# Reshaping a nanobody against CyaY

The target is the iron-sulfur cluster assembly protein CyaY, from Pseudomonadota: MDEATFLVAAEATMQQLEAAIEMAAEAADVDVDIDLQAGGVLQLTFEDDSQIIINRHAVAREIWVAARSGGFHFRPEGNQWRGTRDGQDLWSMLTTLISQQVGTTLKLIR

The starting nanobody, numbered sequentially along its chain: QVQLVETGGGLVQPGGSLRLSCTASGFTFKDNIMTWYRQAPGKQRELVAVILLDTGETNYTDSVRGRFTISRDNTKNMVYLQMNSLKPEDTAVYYCNVARTSSWGQGTQVTVSS

Co-folded model of the target and the binder:
Amino acid sequence: MDEATFLVAAEATMQQLEAAIEMAAEAADVDVDIDLQAGGVLQLTFEDDSQIIINRHAVAREIWVAARSGGFHFRPEGNQWRGTRDGQDLWSMLTTLISQQVGTTLKLIR
Amino acid sequence: QVQLVETGGGLVQPGGSLRLSCTASGFTFKDNIMTWYRQAPGKQRELVAVILLDTGETNYTDSVRGRFTISRDNTKNMVYLQMNSLKPEDTAVYYCNVARTSSWGQGTQVTVSS
């Protein structure tokens, strides 16, 4: 995948994640500050001031997720983003991480 | 409560280098994430670099990747930002931050001007 195609896919994914997380937080009545920044950064801030940072890495063709539990790397596979270590889906990983941070199960609807 | 002090800013020509330092005190590096942000005049604060304290893994915003390096010294409770190949668009006040704190230091001014 060339860089231009990657940047388009990553930007679309970041926009989809922003919308889905906002909807999920609203549905669960939890307070999450969601900030989609220029340069391909999606920053989540929780009530305890903890963060999840979702960032792109254009050269590596990856989306990187930094969370309390660690760093996770995802590469495009078809229409999906798969963990480079274990093949886990990006949306599933974020569901787990966000649910852990807020202390209740959130559903991210794709 | 965490106290953050940024140092190392200054005036530099395009293509130059600076090394910023951040001292964190007050307590506990319980959190795994430490960041550098910057704020240019009239703009919102934006992410520059991230480091995970347990593994040392790093990431950067694309505009600085390859030019900036975030690093840490756990024995001194210090985080650094090495900035090489500086450009006028890097002009900003630079802030470090520890996750789980809403406190910000005064920052350190970096000015890149011919």

Every structure and outcome here comes from computer prediction, not from an assay.

## CDR1 and CDR2 near the target's Ala66

Q: Is L52V predicted to hurt or help binding to CyaY?

A: It helps, so this mutant becomes the baseline, the design that later mutants build on and are compared with. In the binder's CDR2, Leu52 lies against the target's Trp64 and Gly70, whereas valine meets Arg68 and Gly70. The binder's Glu57 also shifts, leaving the target's Trp64 and His73 for Gly70 and a hydrogen bond to the Gly71 backbone. The shorter side chain may let CDR2 settle closer to this glycine-rich stretch.

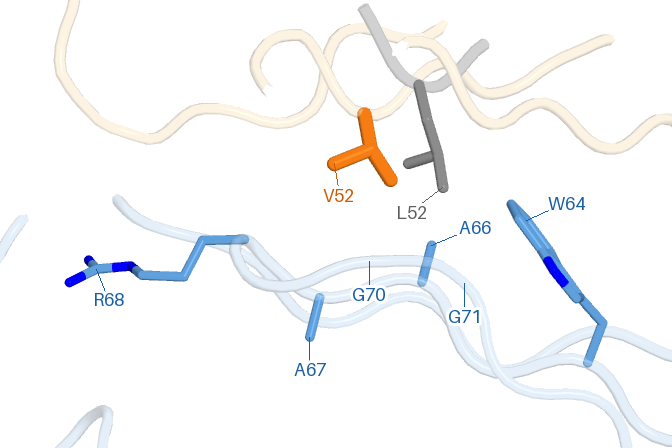
L52V near the target's Trp64, Arg68, Gly70 and Gly71, with the old side chain gray, the new one orange and target residues blue. These views use one predicted model apiece and draw its polar contacts as dashes; the discussion ignores those that don't recur across predictions.

Q: Is I33L expected to be deleterious to binding?

A: Yes, severely, and the swap is dropped. In CDR1, the binder's Ile33 rests on the target's Ala66 and Ala67. With leucine, the complex cannot be modelled with confidence, so there are no new contacts to read. The two side chains are the same size but branch differently, which hints that shape matters here.

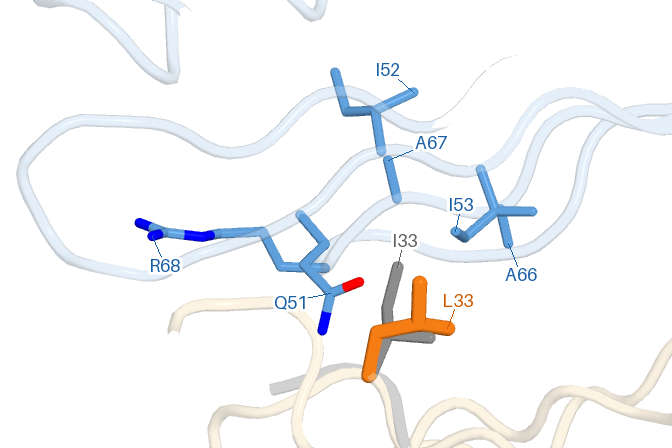
I33L overlaid on the baseline's pose, near the target's Gln51, Ala66 and Ala67.

Q: Would I33V with E57D be a predicted gain or loss?

A: A gain, and both swaps enter the baseline. The binder's Val33 keeps the target's Ala66 and Ala67 and adds Gln51, through both packing and a backbone hydrogen bond. In CDR2, Asp57 retains the hydrogen bond to the target's Gly71 backbone, but lies against Gly71 instead of Gly70 and gives up glutamate's salt bridge with Arg85. The binder's Thr55 now reaches the target's Gly70. This mutant alone cannot tell us which swap matters.

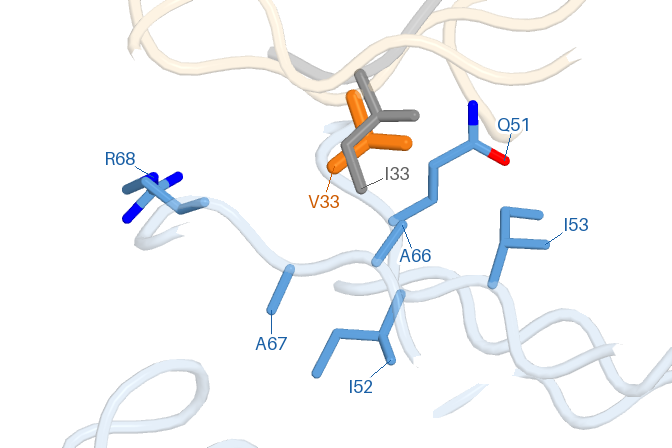
I33V beside the target's Gln51, Ile53, Ala66 and Ala67.

Q: Does V52T weaken the modelled interaction?

A: Yes, it does, so valine stays. Like the binder's Val52, threonine touches the target's Ala66 and Gly70, and it adds Trp64, while the binder's Thr55 loses Gly70. Threonine has nearly valine's shape, with a hydroxyl replacing one methyl, so this spot probably prefers a nonpolar group.

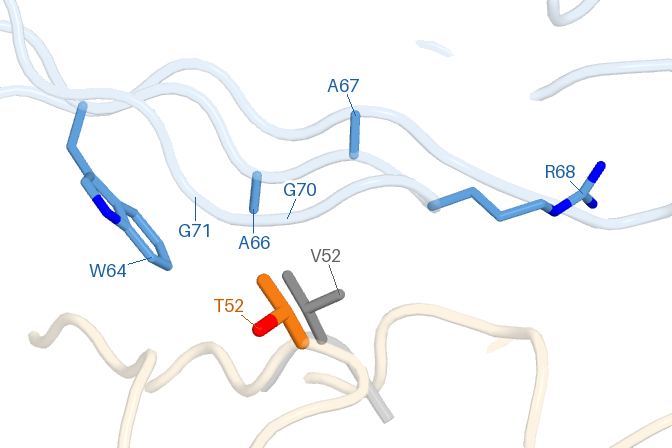
V52T among the target's Trp64, Ala66 and Gly70.

## Around the target's Asp49 and Gly71

Q: How does N32Y stack up against the baseline on predicted binding?

A: Roughly level, and it is not kept. The binder's Asn32, in CDR1, only grazes the target's Asp49 and Ser50. Tyrosine lies against both and hydrogen-bonds to the backbone of Asp48. There is room for a large residue, but these extra contacts bring no clear benefit.

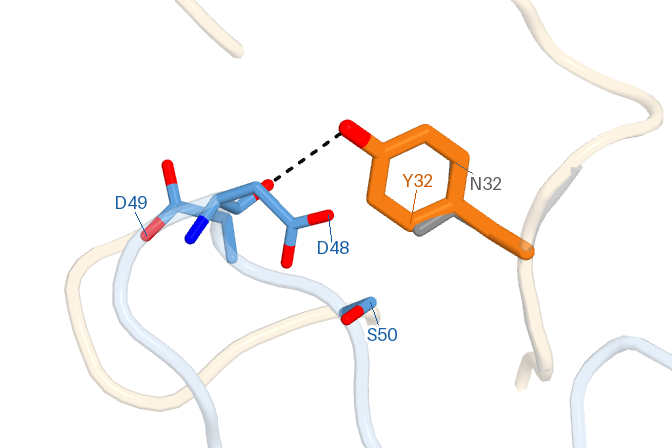
N32Y next to the target's Asp48, Asp49 and Ser50.

Q: Should V33I with A99G hurt or help, according to the prediction?

A: Neither, and the baseline stands. The binder's Ile33 loses valine's backbone hydrogen bond to the target's Gln51 but extends its packing to Ile52 and Ile53. In CDR3, Ala99 sits against the target's Asp49, which glycine hardly reaches. Gains and losses may cancel, though the pair does not reveal either swap's own effect.

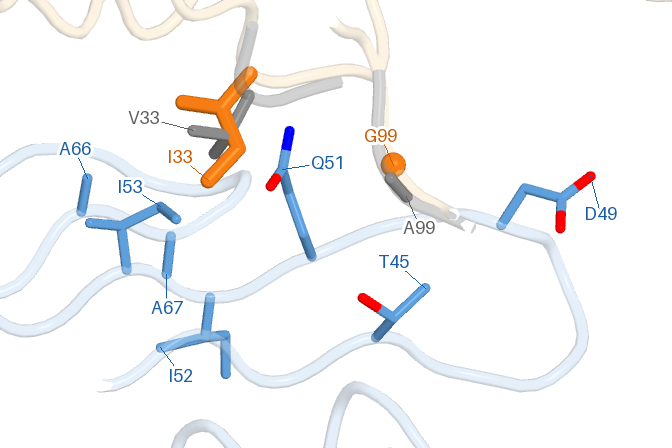
V33I and A99G with the target's Asp49, Gln51, Ile52, Ile53, Ala66 and Ala67.

Q: Is A99Q deleterious to computed binding?

A: No, it is neutral, and alanine stays. The binder's Gln99 trades alanine's contact with the target's Asp49 for glancing approaches to Gln43, Thr45 and Asp49. Next door, the binder's Arg100 gains contact with the target's Asp33. The side chain at 99 seems to contribute little.

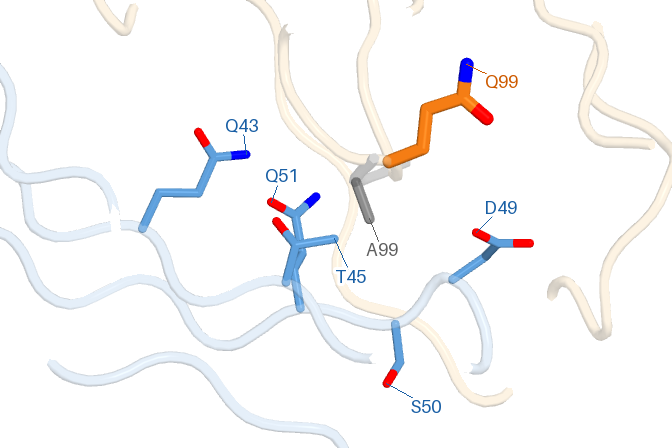
A99Q near the target's Gln43, Thr45 and Asp49.

Q: Would D57E be a gain or a loss for predicted binding?

A: Neither one, so the binder keeps Asp57. Glutamate packs against the target's Gly70 instead of Gly71, and both acids hydrogen-bond to the Gly71 backbone. Since undoing E57D changes so little, the earlier gain from I33V with E57D most likely came from the valine.

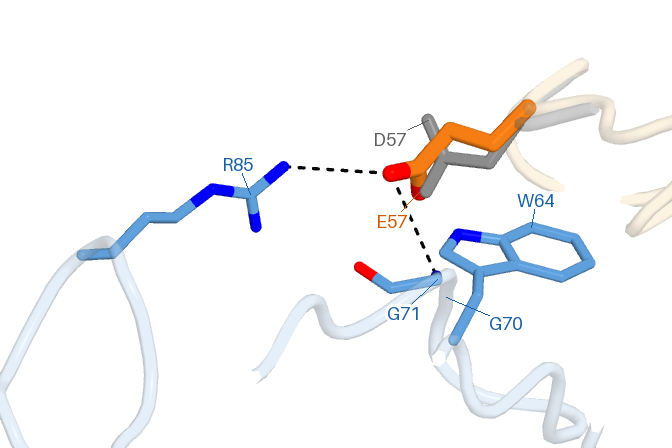
D57E beside the target's Gly70, Gly71 and Arg85.

## From the target's Trp64 to its acidic edge

Q: Does N59V with V98L weaken the predicted interaction?

A: Yes, greatly, and neither swap is kept. In the binder's CDR2, Val59 touches the target's Trp64 just as asparagine does. In CDR3, Leu98 skims the target's Asp49 and Gln51, much as valine does. Elsewhere, the binder's Val50 loses the target's Trp64, and its Thr55 loses Gly70. Disturbed packing around the tryptophan may contribute, but neither swap can be singled out.

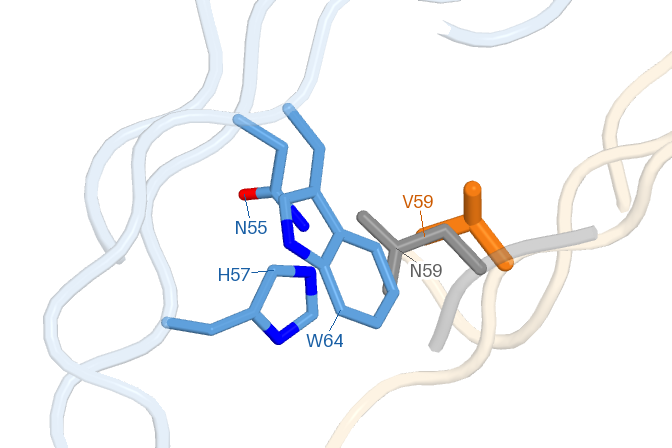
N59V near the target's Asn55, His57 and Trp64.

Q: How does V52A compare with the baseline on modelled binding?

A: Far behind it, so Val52 remains. The binder's valine spans the target's Ala66 and Gly70, while alanine reaches only Gly70 and probably leaves a gap. With leucine and threonine also trailing valine, the position appears to want a compact, nonpolar side chain that still fills the space.

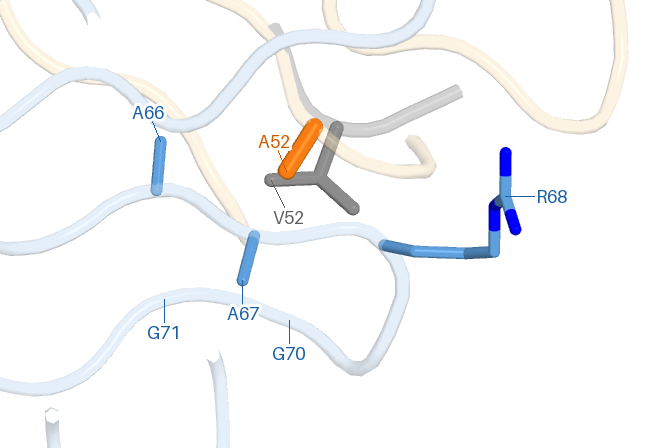
V52A facing the target's Ala66, Arg68 and Gly70.

Q: Is A99H expected to hurt or help binding?

A: Neither, and it is set aside. The binder's His99 rests against the target's Asp49 as alanine does, and nothing else shifts. Alanine, glutamine and histidine all fare alike, which suggests a tolerant position.

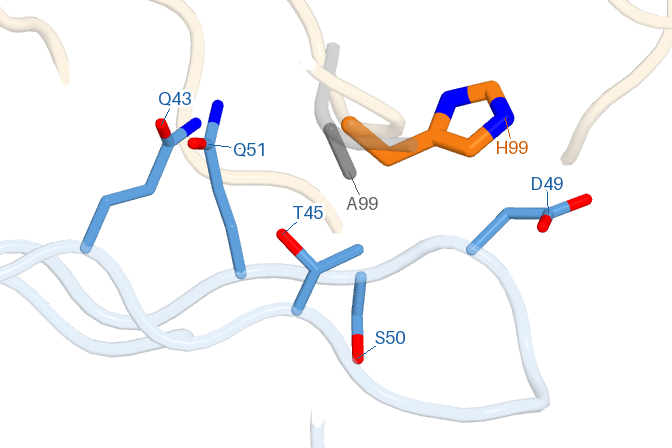
A99H near the target's Asp49, Ser50 and Gln51.

Q: Is N32R predicted to be deleterious?

A: No, it is advantageous, and it joins the baseline. Where the binder's Asn32 makes only faint contact, arginine hydrogen-bonds to the backbones of the target's Asp48 and Asp49 and lies against Ser50. The binder's Asp31 loses a backbone hydrogen bond to the target's Arg68. Tyrosine also reached this patch without a gain, so arginine's edge may lie in bonding to both backbones and bringing positive charge near the acids, although no salt bridge is modelled.

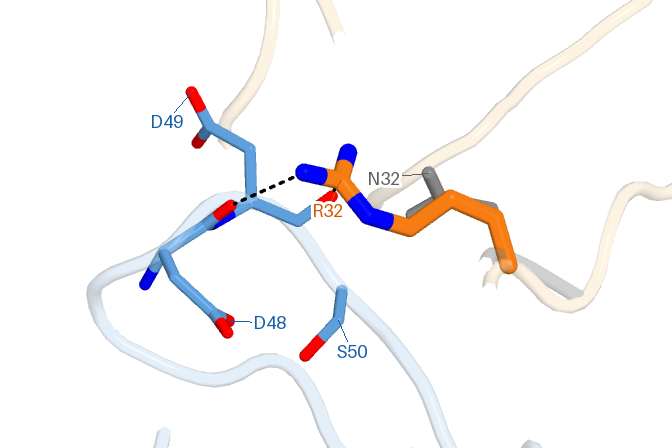
N32R beside the target's Asp48, Asp49 and Ser50.

## The target's strands around Gln51 and Ile53

Q: Would V33I on its own be a computed gain or loss?

A: A loss, so valine stays. The binder's Ile33 keeps the target's Ala66 and Ala67 but loses both the packing and the backbone hydrogen bond with Gln51. The binder's Arg32 also loses its bond to the target's Asp49, and its Thr35 leaves Ile53. New hydrogen bonds from CDR3 do not make up for this. The extra carbon may nudge CDR1 out of place, though the cost seems to depend on context, since V33I was tolerated alongside Gly99 and Asn32.

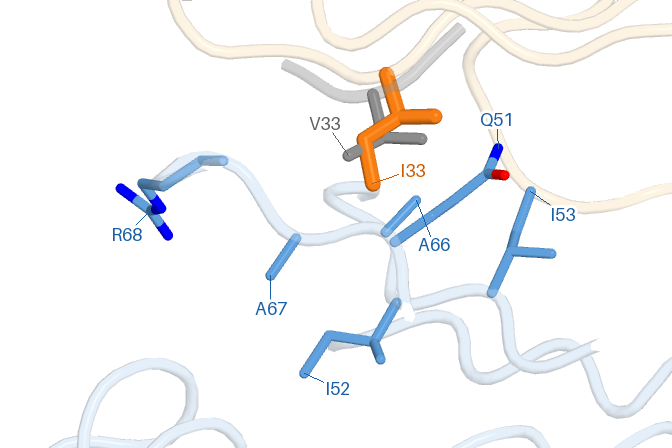
V33I among the target's Gln51, Ile53, Ala66 and Ala67.

Q: Does V33I with V52I weaken the modelled interaction?

A: Yes, it weakens it, and both swaps are discarded. The binder's Ile33 again loses the target's Gln51, and Arg32 loses its hold on the target's Asp49 and Ser50. The binder's Ile52 keeps valine's contacts with the target's Ala66, Arg68 and Gly70 and adds Ala67. V33I alone already falls behind, so V52I does not rescue it but is not shown to be harmful itself.

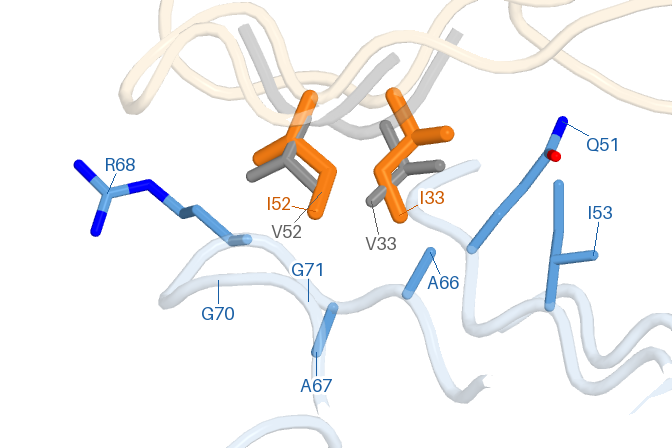
V33I and V52I with the target's Gln51, Ala66, Ala67, Arg68 and Gly70.

Q: Where does V33L with T58L stand against the baseline on predicted binding?

A: Behind it, and neither is carried forward. The binder's Leu33 touches the target's Gln51, Ile53, Ala66 and Ala67, but lacks valine's backbone hydrogen bond to Gln51. The binder's Arg32 and Thr35 lose the target's Ser50 and Ile53, respectively. In CDR2, position 58 only brushes the target's Trp64 as either residue. Leu33 is the likelier cause, given its earlier showing, but this mutant does not isolate it.

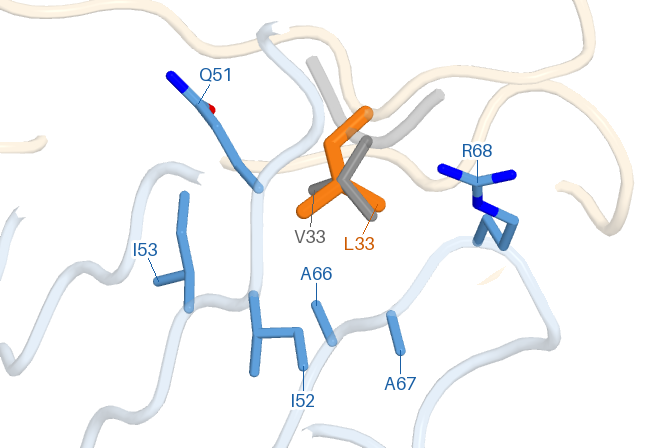
V33L near the target's Gln51, Ile53, Ala66 and Ala67.

Q: Is D31L with V50Y predicted to hurt or help?

A: It hurts badly, and the baseline is unchanged. The binder's Asp31, in CDR1, is only loosely near the target's Arg68, while Val50, in CDR2, nestles against the target's Ile53 and Trp64. The mutant yields no reliable model of the complex. A tyrosine ring could plausibly crowd that hydrophobic patch, but a role for D31L cannot be excluded.

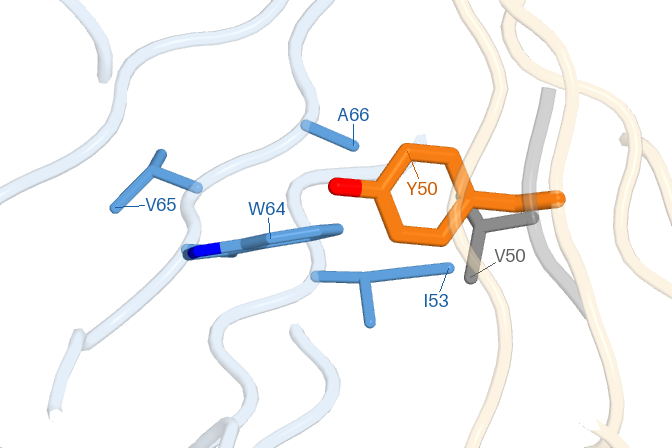
V50Y by the target's Ile53, Trp64 and Ala66.

## Polar contacts in CDR3 and CDR2

Q: Is R100L with S102M deleterious to predicted binding?

A: Yes, strongly, and both are dropped. In CDR3, the binder's Arg100 forms salt bridges with the target's Asp33 and Asp35. Leucine keeps the backbone hydrogen bond to the target's Thr45 and touches Asp35 and Gln43, but has no charge to offer. The binder's Met102 settles against the target's Asp49, which serine scarcely meets. The lost salt bridges are the natural explanation, although the swaps are not tested separately.

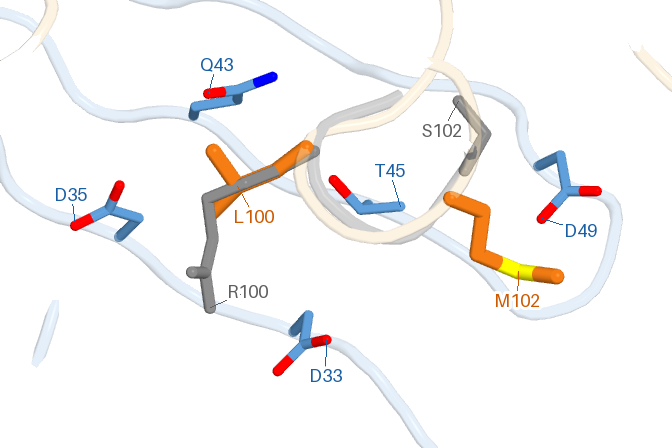
R100L and S102M near the target's Asp33, Asp35, Gln43, Thr45 and Asp49.

Q: Would D57N with N59Q be an expected gain or loss?

A: A large loss, so neither is adopted. The binder's Asn57 contacts the target's Gly71 just as aspartate does, and Gln59 keeps the target's Trp64 while adding a hydrogen bond to Asn55. Farther away, however, the binder's Val33 loses the target's Gln51, and Val50 loses Trp64. The swaps may shift how the nanobody sits, but their own contacts do not explain the drop.

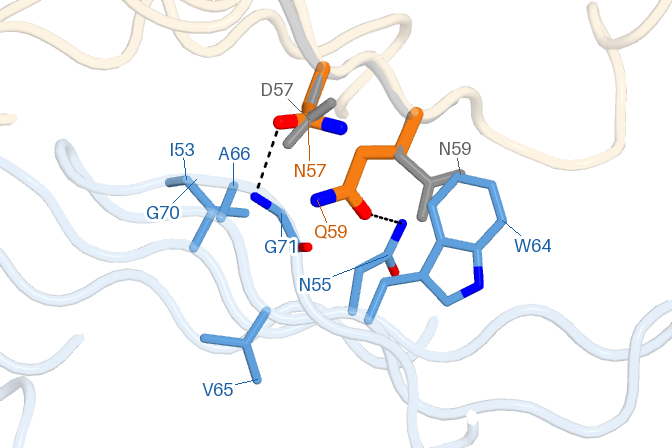
D57N and N59Q with the target's Asn55, Trp64, Gly70 and Gly71.

## The whole interface

The best design carries N32R, I33V, L52V and E57D. It has a confidently modelled interface and is predicted to bind far better than the starting nanobody.

Its sequence is: QVQLVETGGGLVQPGGSLRLSCTASGFTFKDRVMTWYRQAPGKQRELVAVIVLDTGDTNYTDSVRGRFTISRDNTKNMVYLQMNSLKPEDTAVYYCNVARTSSWGQGTQVTVSS

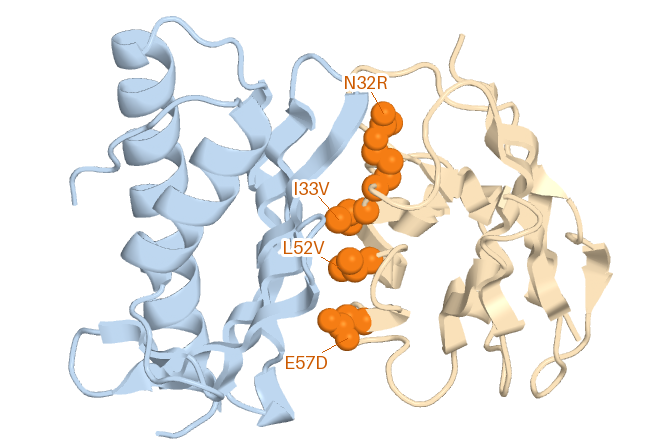
The final complex, with the target pale blue, the binder pale orange and side chains that differ from the start shown as orange spheres.

At the center, the predictions favor compact hydrophobic side chains. The binder's Val33 fits against the target's Ala66 and Ala67 while its backbone bonds to Gln51. Its Val52 covers the target's Ala66, Arg68 and Gly70, and its Val50 meets Ile53 and Trp64. It looks best to avoid leucine or isoleucine at 33, and leucine, alanine or threonine at 52. Bulk at 50 is suspect, though tested only in a pair.

At the acidic edges, the predictions favor arginine: the binder's Arg32 for the backbones of the target's Asp48 and Asp49, and probably Arg100 for Asp33 and Asp35. Binder position 57 accepts either acid for its bond to the target's Gly71, and position 99 is forgiving. The binder's Asn59 is safest left alone, since both paired mutants that changed it fell far behind and lost the contact between the binder's Val50 and the target's Trp64.